# Mutating a minibinder against the EaA protein

Target, the EaA protein: MKTLSYCQLMERCLAAEARVVELESLTATSAASDVLAERHRQVTEEGWNSKCDDTHKNNEMAFAASCYAFHAAAASWDMEDNGIPYDSHPTPKNWPWEPEWWKPESARRDLVKAGALILAEIERLDRMATIGGVKP

Starting minibinder, 86 residues: GPPPPPSMFMRILQGKASKEEIEEKIEEVEEVIESEAKRYGRLIKRIAENPDDPDAKEKIQRLIAIFAAFYDINTYTISLFEKKLQ

Predicted structure:
Amino acid sequence: MKTLSYCQLMERCLAAEARVVELESLTATSAASDVLAERHRQVTEEGWNSKCDDTHKNNEMAFAASCYAFHAAAASWDMEDNGIPYDSHPTPKNWPWEPEWWKPESARRDLVKAGALILAEIERLDRMATIGGVKP
Amino acid sequence: GPPPPPSMFMRILQGKASKEEIEEKIEEVEEVIESEAKRYGRLIKRIAENPDDPDAKEKIQRLIAIFAAFYDINTYTISLFEKKLQ
């Protein structure tokens, strides 16, 4: 068992506390936390890992994110102003996958999905830039 | 899991759709634009016919903005499909 001096232990404690504060800042908002959780859910429950995401070479995740973000804005106004049910609209004509994968739920939830899809697409682009030998 | 199956929109962009499929999808998108234009027109008319709503002007402006964005997205989509027919 290694013995630490008081100064060494104090330094380790301060570093750990600084790391905790940094991590808490990164998760300080429920919005950021929810987007990251949705990204993890997509990977763990739907199998949308980097290997699967790399098959989406035609910007599918960007198209899907844009569909959810637009829907969250437009359908919310329809519902608030005119009582039109949020999920009553047909699948967007620029949705990248079969309609059964289009699953609007609520403005906030769909924005969380859009955020997670944006993260996935950015990660894919970053991997492609590294594989191509040119840093972004 | 395996990637989700592509939509006809994506198959057209990938060059995997026949000319007949592309033409049919263009017609489908045109029909959706027309039906939504009629729906938004009816909503605007209903709001305008009830002038007691203090938010009527704002609601109408929102409907116009939503439809304009919807129209732009779908006409751009048609233009992408038309390029695949050439």
């Amino acid at each position: 068992m290694k013995t630490l001096s008081y100064c060494q232990l104090m330094e380790r404690c301060l570093a750990a506390e600084a790391r905790v504060v940094e991590l808490e800042s990164l998760t300080a908002t429920s919005a950021a936390s929810d987007v990251l959780a949705e990204r993890h859910r997509q990977v763990t429950e739907e199998g949308w890992n980097s290997k699967c995401d790399d098959t989406h070479k035609n910007n599918e995740m960007a198209f899907a994110a844009s569909c959810y973000a637009f829907h969250a804005a437009a359908a919310s106004w329809d519902m608030e102003d005119n009582g039109i049910p949020y999920d009553s609209h047909p699948t967007p004509k620029n949705w990248p996958w079969e309609p059964e994968w289009w699953k609007p739920e609520s403005a906030r939830r769909d924005l969380v999905k859009a955020g997670a899809l944006i993260l996935a697409e950015i990660e894919r682009l970053d991997r492609m830039a590294t594989i191509g030998g040119v840093k972004p | 899991g395996p990637p989700p199956p592509p939509s006809m929109f994506m198959r057209i962009l990938q060059g995997k759709a026949s000319k007949e499929e592309i033409e049919e999808k263009i017609e489908e998108v045109e029909e959706v634009i027309e039906s939504e234009a009629k729906r938004y027109g009816r909503l605007i008319k209903r709001i305008a016919e009830n002038p007691d709503d203090p938010d009527a002007k704002e609601k109408i402006q929102r409907l116009i903005a939503i439809f304009a964005a919807f129209y732009d997205i779908n006409t751009y989509t048609i233009s992408l499909f038309e390029k695949k027919l050439q």

Every structure and every change in binding described here was computed, and none was measured.

## Helices 1 and 3

The first variant carried F9I, in the binder's helix 1, where the phenylalanine rested against target F63, K93 and N94. The likely effect, as modelled, was much weaker binding, so the starting design remained the baseline, the best design so far. No reliable bound arrangement emerged, leaving no new contacts to inspect. A short, branched isoleucine probably could not cover the same surface as the flat ring.

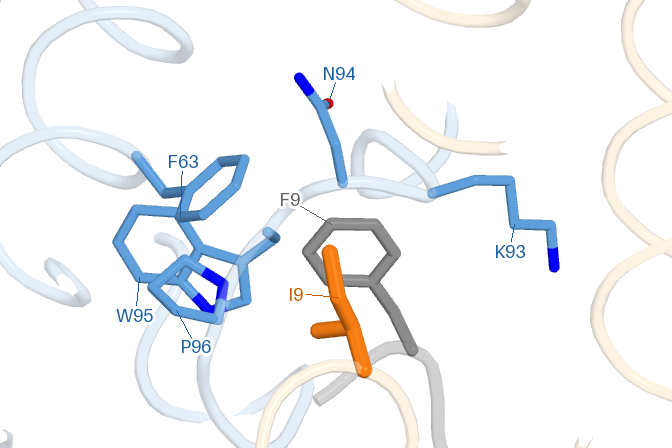
F9I near target F63, K93, N94, W95 and P96, with the old side chain in gray, the new one in orange and target residues in blue. Throughout, dashed lines are the polar contacts of just the one model drawn; the text goes by what most predictions agree on, which may be fewer bonds.

K59T shortened a helix 3 lysine that lay against target D81. The predicted change in binding was a decrease, and the lysine stayed. Threonine still touched D81, so the contacts did not explain the loss. Removing a positive charge near an acidic residue, or placing a β-branched side chain in a helix, may have contributed.

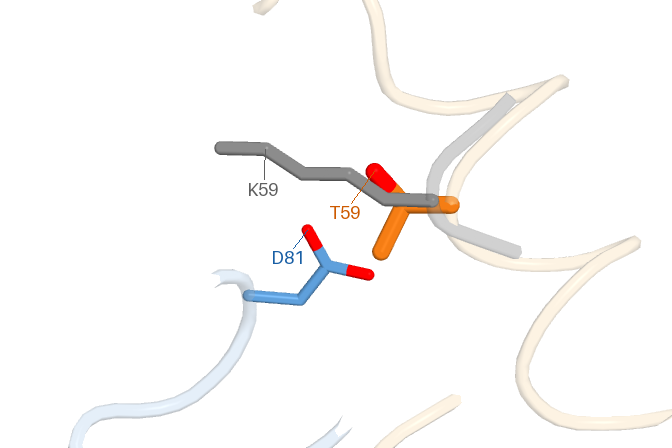
K59T beside target D81.

F70L replaced the binder's F70, a helix 3 residue that only grazed the target's own F70. The computed verdict on this variant was that it made little difference, and it was not adopted. Leucine settled against the target's ring more fully than phenylalanine had, but the added contact may simply have offset the loss of a larger side chain.

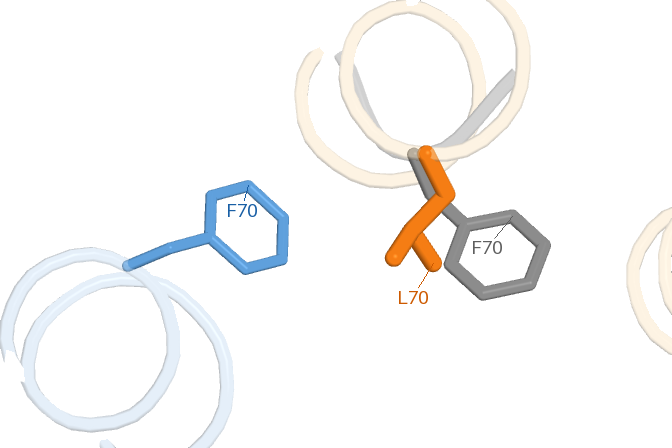
F70L in the binder, next to the target's F70.

F9W put a larger ring in place of the phenylalanine that met target F63, K93 and N94. In the model, binding moved sharply downward from the baseline, and F9 was kept. Tryptophan held those contacts and also reached target P96, but binder L13 lost touch with target F63, and binder V29 with target K93. The extra bulk probably pushed neighboring parts of the interface apart.

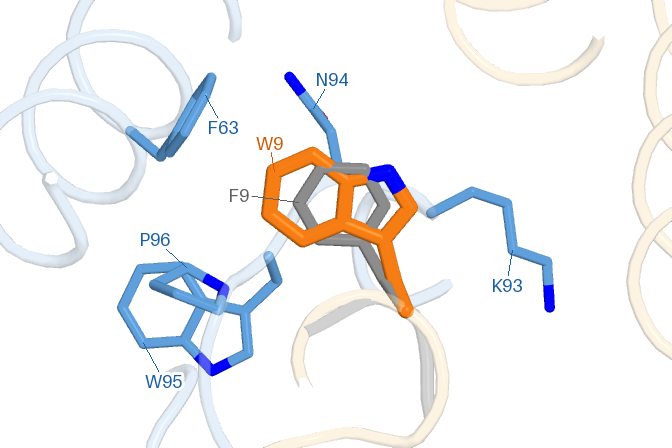
F9W among target F63, K93, N94, W95 and P96.

## The N-terminal loop and the target's aromatic residues

P5M changed a proline in the binder's N-terminal loop that touched target E98 and W101 and formed a backbone hydrogen bond with E98. This variant was predicted to bind about as tightly as the baseline and was set aside. Methionine lost W101 but preserved both the packing and the hydrogen bond with E98. A bond between backbones needs no particular side chain, which may explain the tolerance.

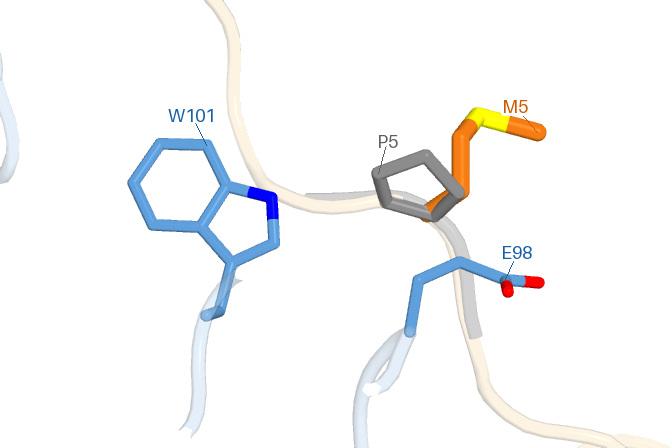
P5M beside target E98 and W101.

I73A trimmed a helix 3 isoleucine that leaned on target F70. With this mutation, the binder appeared in the prediction to hold the target less tightly, so I73 stayed. Alanine made no lasting contact with the target. Its methyl group was presumably too short to maintain the hydrophobic packing against the ring.

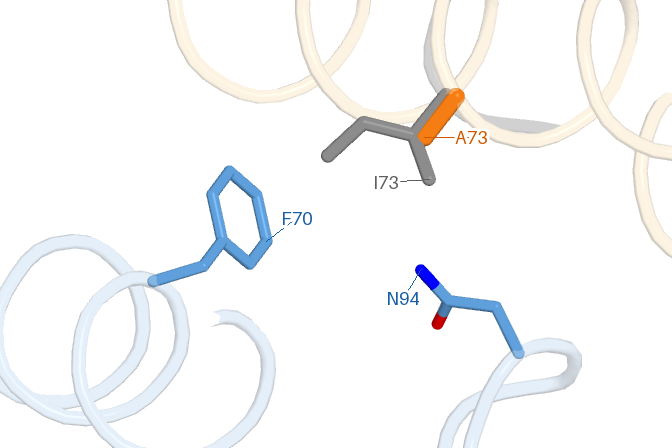
I73A near target F70 and N94.

F9M offered a flexible, nonpolar chain where the binder's phenylalanine packed against target F63, K93 and N94. The expected effect was far weaker binding, and the baseline stood. As with isoleucine, the complex could not be modelled with confidence. Taken together, the mutations at this position suggested that hydrophobicity alone was insufficient and that the site suited the size and shape of a phenyl ring.

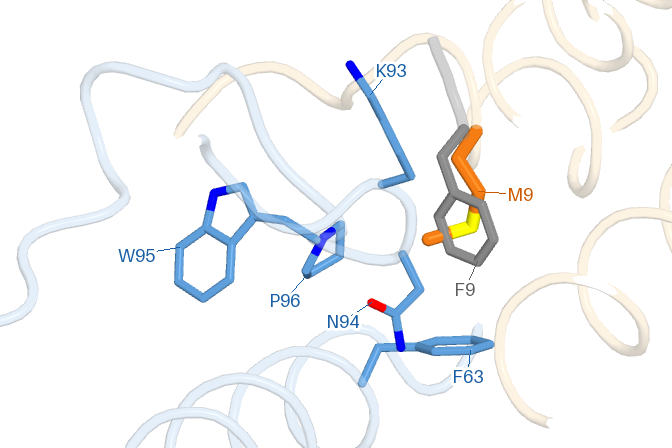
F9M near target F63, K93, N94, W95 and P96.

P4I altered the loop proline that nestled against target W48, W97 and W101. The computed change in binding was a large decrease, and the mutation was discarded. No dependable placement of the binder was found, so any explanation was tentative. Proline stacks well on aromatic faces and restricts its own backbone, and isoleucine may have given up both advantages.

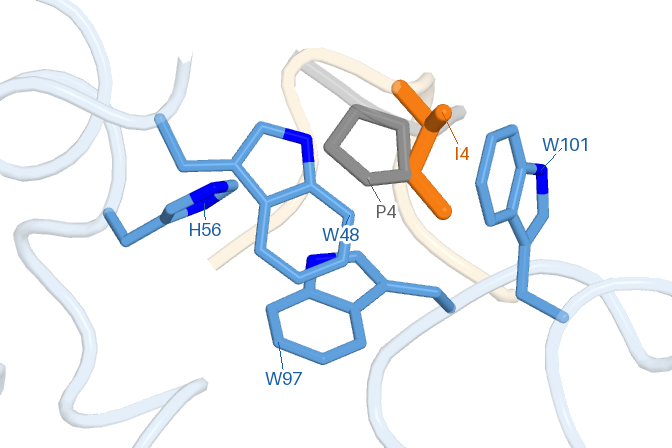
P4I near target W48, H56, W97 and W101.

P5F placed an aromatic ring at the next loop position, where proline touched target W101 and E98 and shared a backbone hydrogen bond with the latter. The prediction judged this variant inconsequential, and proline remained. Like methionine, phenylalanine kept the interactions with E98 and let go of W101. Position 5 therefore seemed to contribute mainly through its backbone.

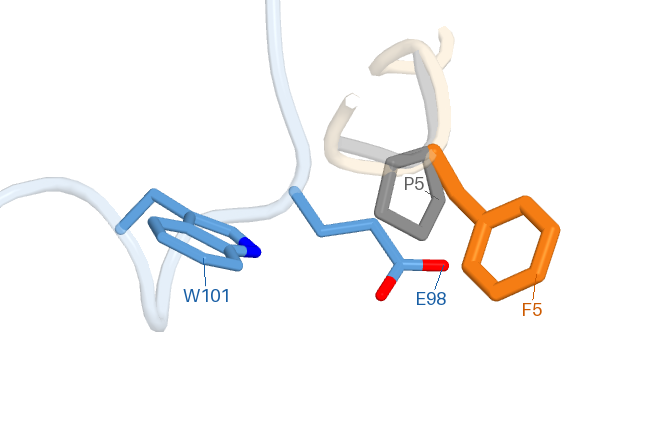
P5F beside target E98 and W101.

## Helices 2 and 3

R62L replaced a helix 3 arginine that lay against target W77 and formed a salt bridge with target D81. Modelled binding moved neither up nor down to any clear degree, so the baseline was unchanged. Leucine still packed against W77, while the salt bridge disappeared, as did the contact between binder K59 and target D81. Nonpolar packing on the tryptophan may have mattered more here than the charge pair.

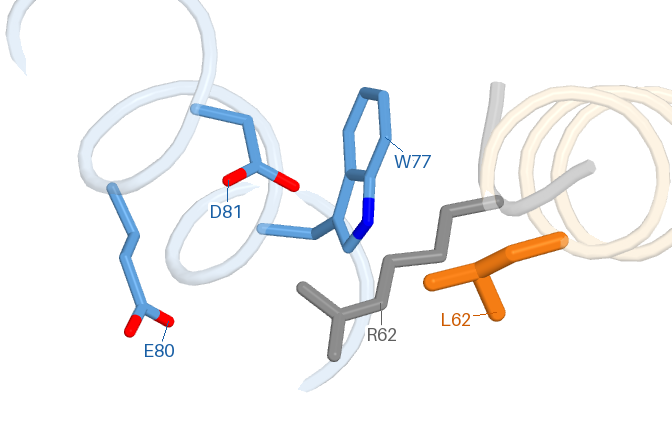
R62L near target W77, E80 and D81.

K25E reversed the charge of a helix 2 lysine that sat close to another positive residue, target K93. The variant was predicted to bind more tightly than the baseline and took its place. The glutamate formed a salt bridge with K93, so the gain plausibly came from turning repulsion into attraction. Elsewhere, binder S7 gained packing against target P96, and binder E28 stopped packing against K93 while keeping its salt bridge to it.

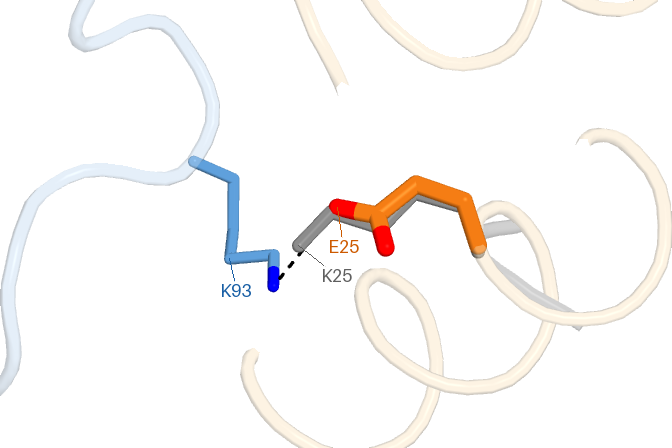
K25E beside target K93.

I73L, made on the new K25E baseline, exchanged the helix 3 isoleucine resting on target F70 for its isomer. With leucine there, the modelled binder appeared to bind less tightly, and isoleucine was retained. The new side chain left F70 and only brushed target N94. Both leucine and alanine had thus lost the ring, suggesting that reaching it depended on isoleucine's branching as well as its size.

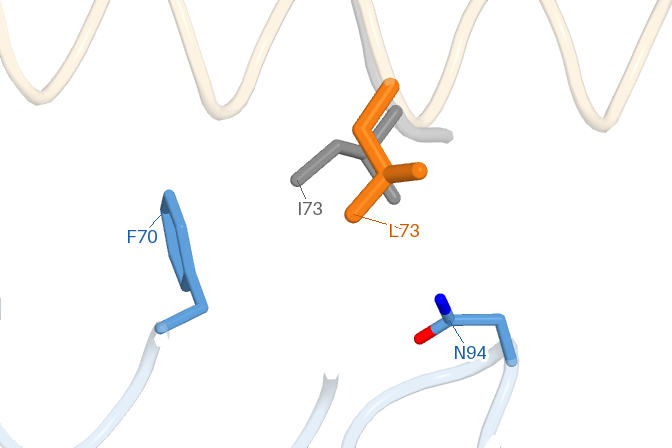
I73L near target F70 and N94.

L63Q introduced a polar amide in helix 3, where leucine made only glancing contact with target D78 and N82. The likely effect, by prediction, was binding that was neither stronger nor weaker, and the mutation was not carried forward. Glutamine hydrogen-bonded to target D81 and N82, but binder Y40 lost its hydrogen bond to target D78. The changes may have cancelled, and exposed hydrogen bonds often add little because they compete with water.

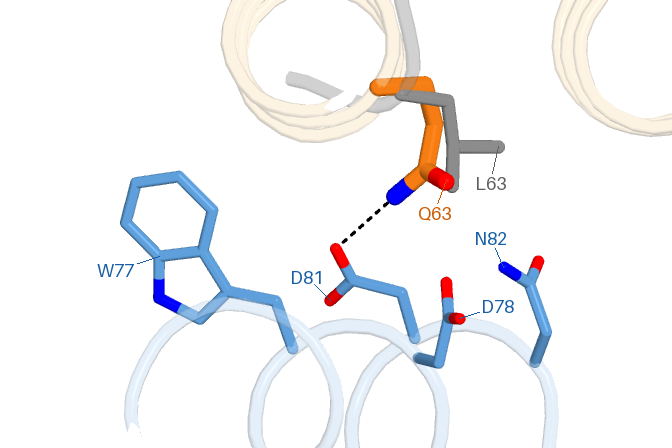
L63Q near target W77, D78, D81 and N82.

Y40R changed that helix 2 tyrosine, which in the baseline was hydrogen-bonded to target D78. The predicted change in binding was an increase, and the design carrying both K25E and Y40R became the baseline. Arginine formed a salt bridge with D78, the same aspartate engaged by binder R39. A positive group probably complemented this acidic part of the target better than a neutral hydroxyl had.

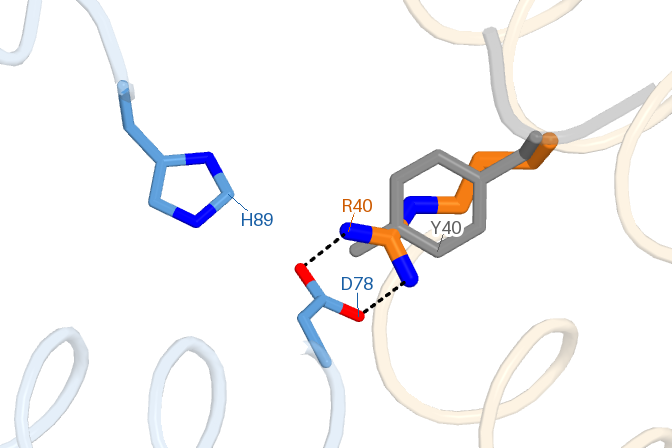
Y40R near target D78 and H89.

V32F enlarged a helix 2 valine that packed against target K93. The computed verdict was that the variant was about level with the baseline, so valine stayed. Phenylalanine kept K93 and extended to target P90, but the salt bridge between binder E25 and K93 was lost. The extra packing may have been gained at the expense of that charge pair.

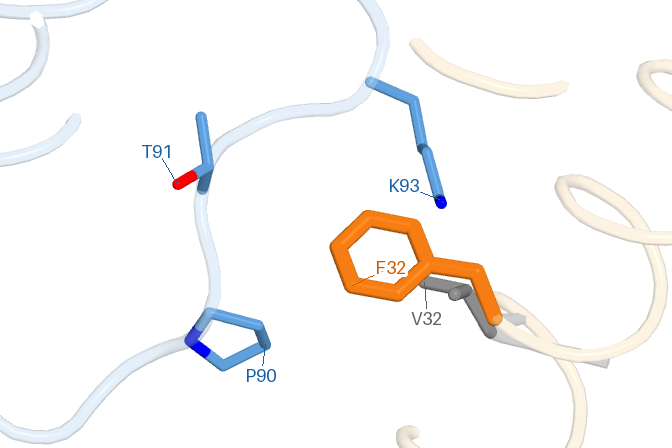
V32F near target P90, T91 and K93.

## Helix 3 and the N-terminal loop

K84L removed a charge near the end of helix 3, where the lysine had no persistent contact with the target. According to the model, binding moved neither upward nor downward, and the baseline was kept. Leucine made no stable contact either, presumably because the position was too distant to offer it a hydrophobic partner.

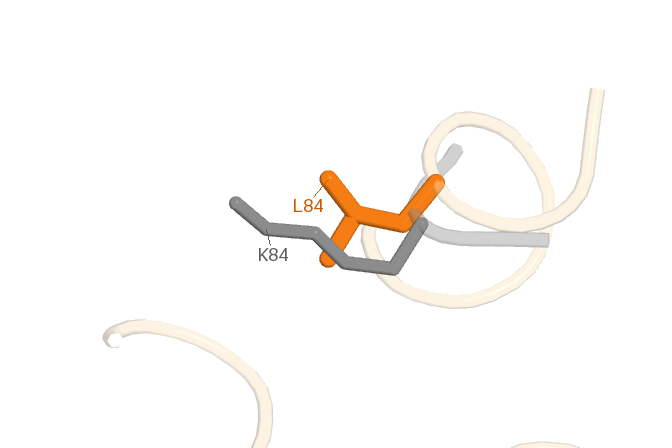
K84L, with no target residue close enough to be drawn.

E58K reversed the charge of a helix 3 glutamate that did not consistently touch the target. The variant was expected to bind about as tightly as the baseline and was not taken up. The lysine also stayed clear of the target, although binder R62 gained a salt bridge with target E80. As with R62L, a change in the charge pairing of position 62 appeared to count for little.

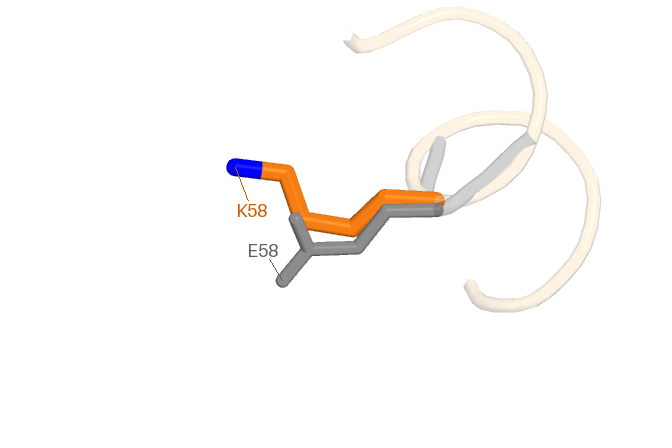
E58K, with no target residue near enough to be shown.

P3G removed the ring of a loop proline that lightly brushed target C52, T55 and H56. With glycine, the binder appeared in the model to bind just as tightly, and proline remained. Only a faint contact with C52 survived. The lost contacts were probably too marginal to matter, in contrast to those of the neighboring binder P4.

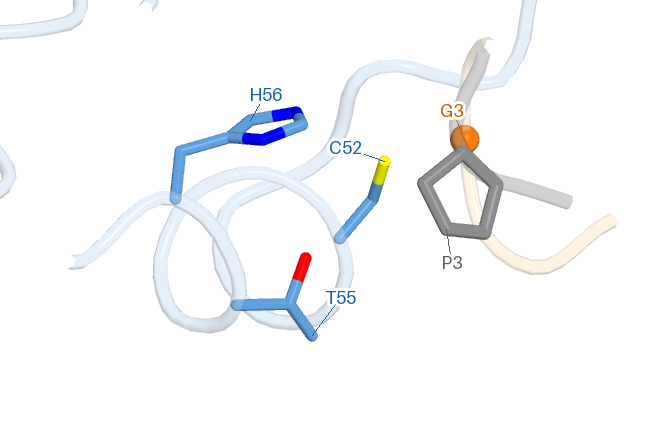
P3G near target C52, T55 and H56.

K57D swapped a positive charge for a negative one in helix 3, at a lysine with no regular partner on the target. The predicted effect was that binding became neither stronger nor weaker, leaving the baseline in place. Aspartate found no partner either. Unlike position 25, this site apparently lay too far from the target's charges for a reversal to register.

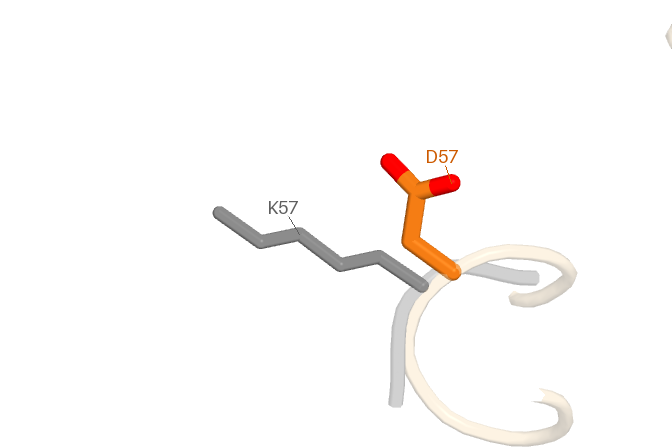
K57D, with no target residue within drawing range.

## The whole interface

The best design overall carried K25E and Y40R. It was predicted to bind far better than the starting design, and its interface was modelled with confidence.

Final sequence: GPPPPPSMFMRILQGKASKEEIEEEIEEVEEVIESEAKRRGRLIKRIAENPDDPDAKEKIQRLIAIFAAFYDINTYTISLFEKKLQ

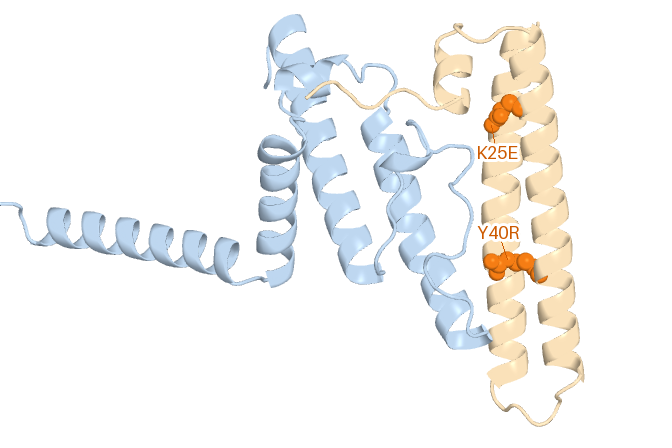
The final complex, with the target in pale blue, the binder in pale orange and the side chains that differ from the start as orange spheres.

## What the predictions favor against EaA

The predictions favored closely fitted nonpolar side chains at binder positions 4, 9 and 73. These were proline against target W48, W97 and W101, phenylalanine against target F63, K93 and N94, and isoleucine against target F70. Every replacement tried at these positions lowered predicted binding, drastically so at 4 and 9. Binder M10, L13, I66 and A69 added packing, and S7 hydrogen-bonded to the backbone of target W95 and P96, although none of these was mutated.

Around that packing, the predictions favored charges that complemented the target: an acidic residue at binder position 25 facing target K93, and arginine at position 40 facing target D78. Lysine was also preferred over threonine at position 59, near target D81. Binder positions 3, 5, 32, 62, 63 and 70 tolerated the mutations tried, as did the more remote 57, 58 and 84, but none yielded a predicted gain.

The changes to avoid, on this computed evidence, were resizing or reshaping the fitted side chains, placing a positive charge beside target K93, and adding bulk that displaced neighboring contacts.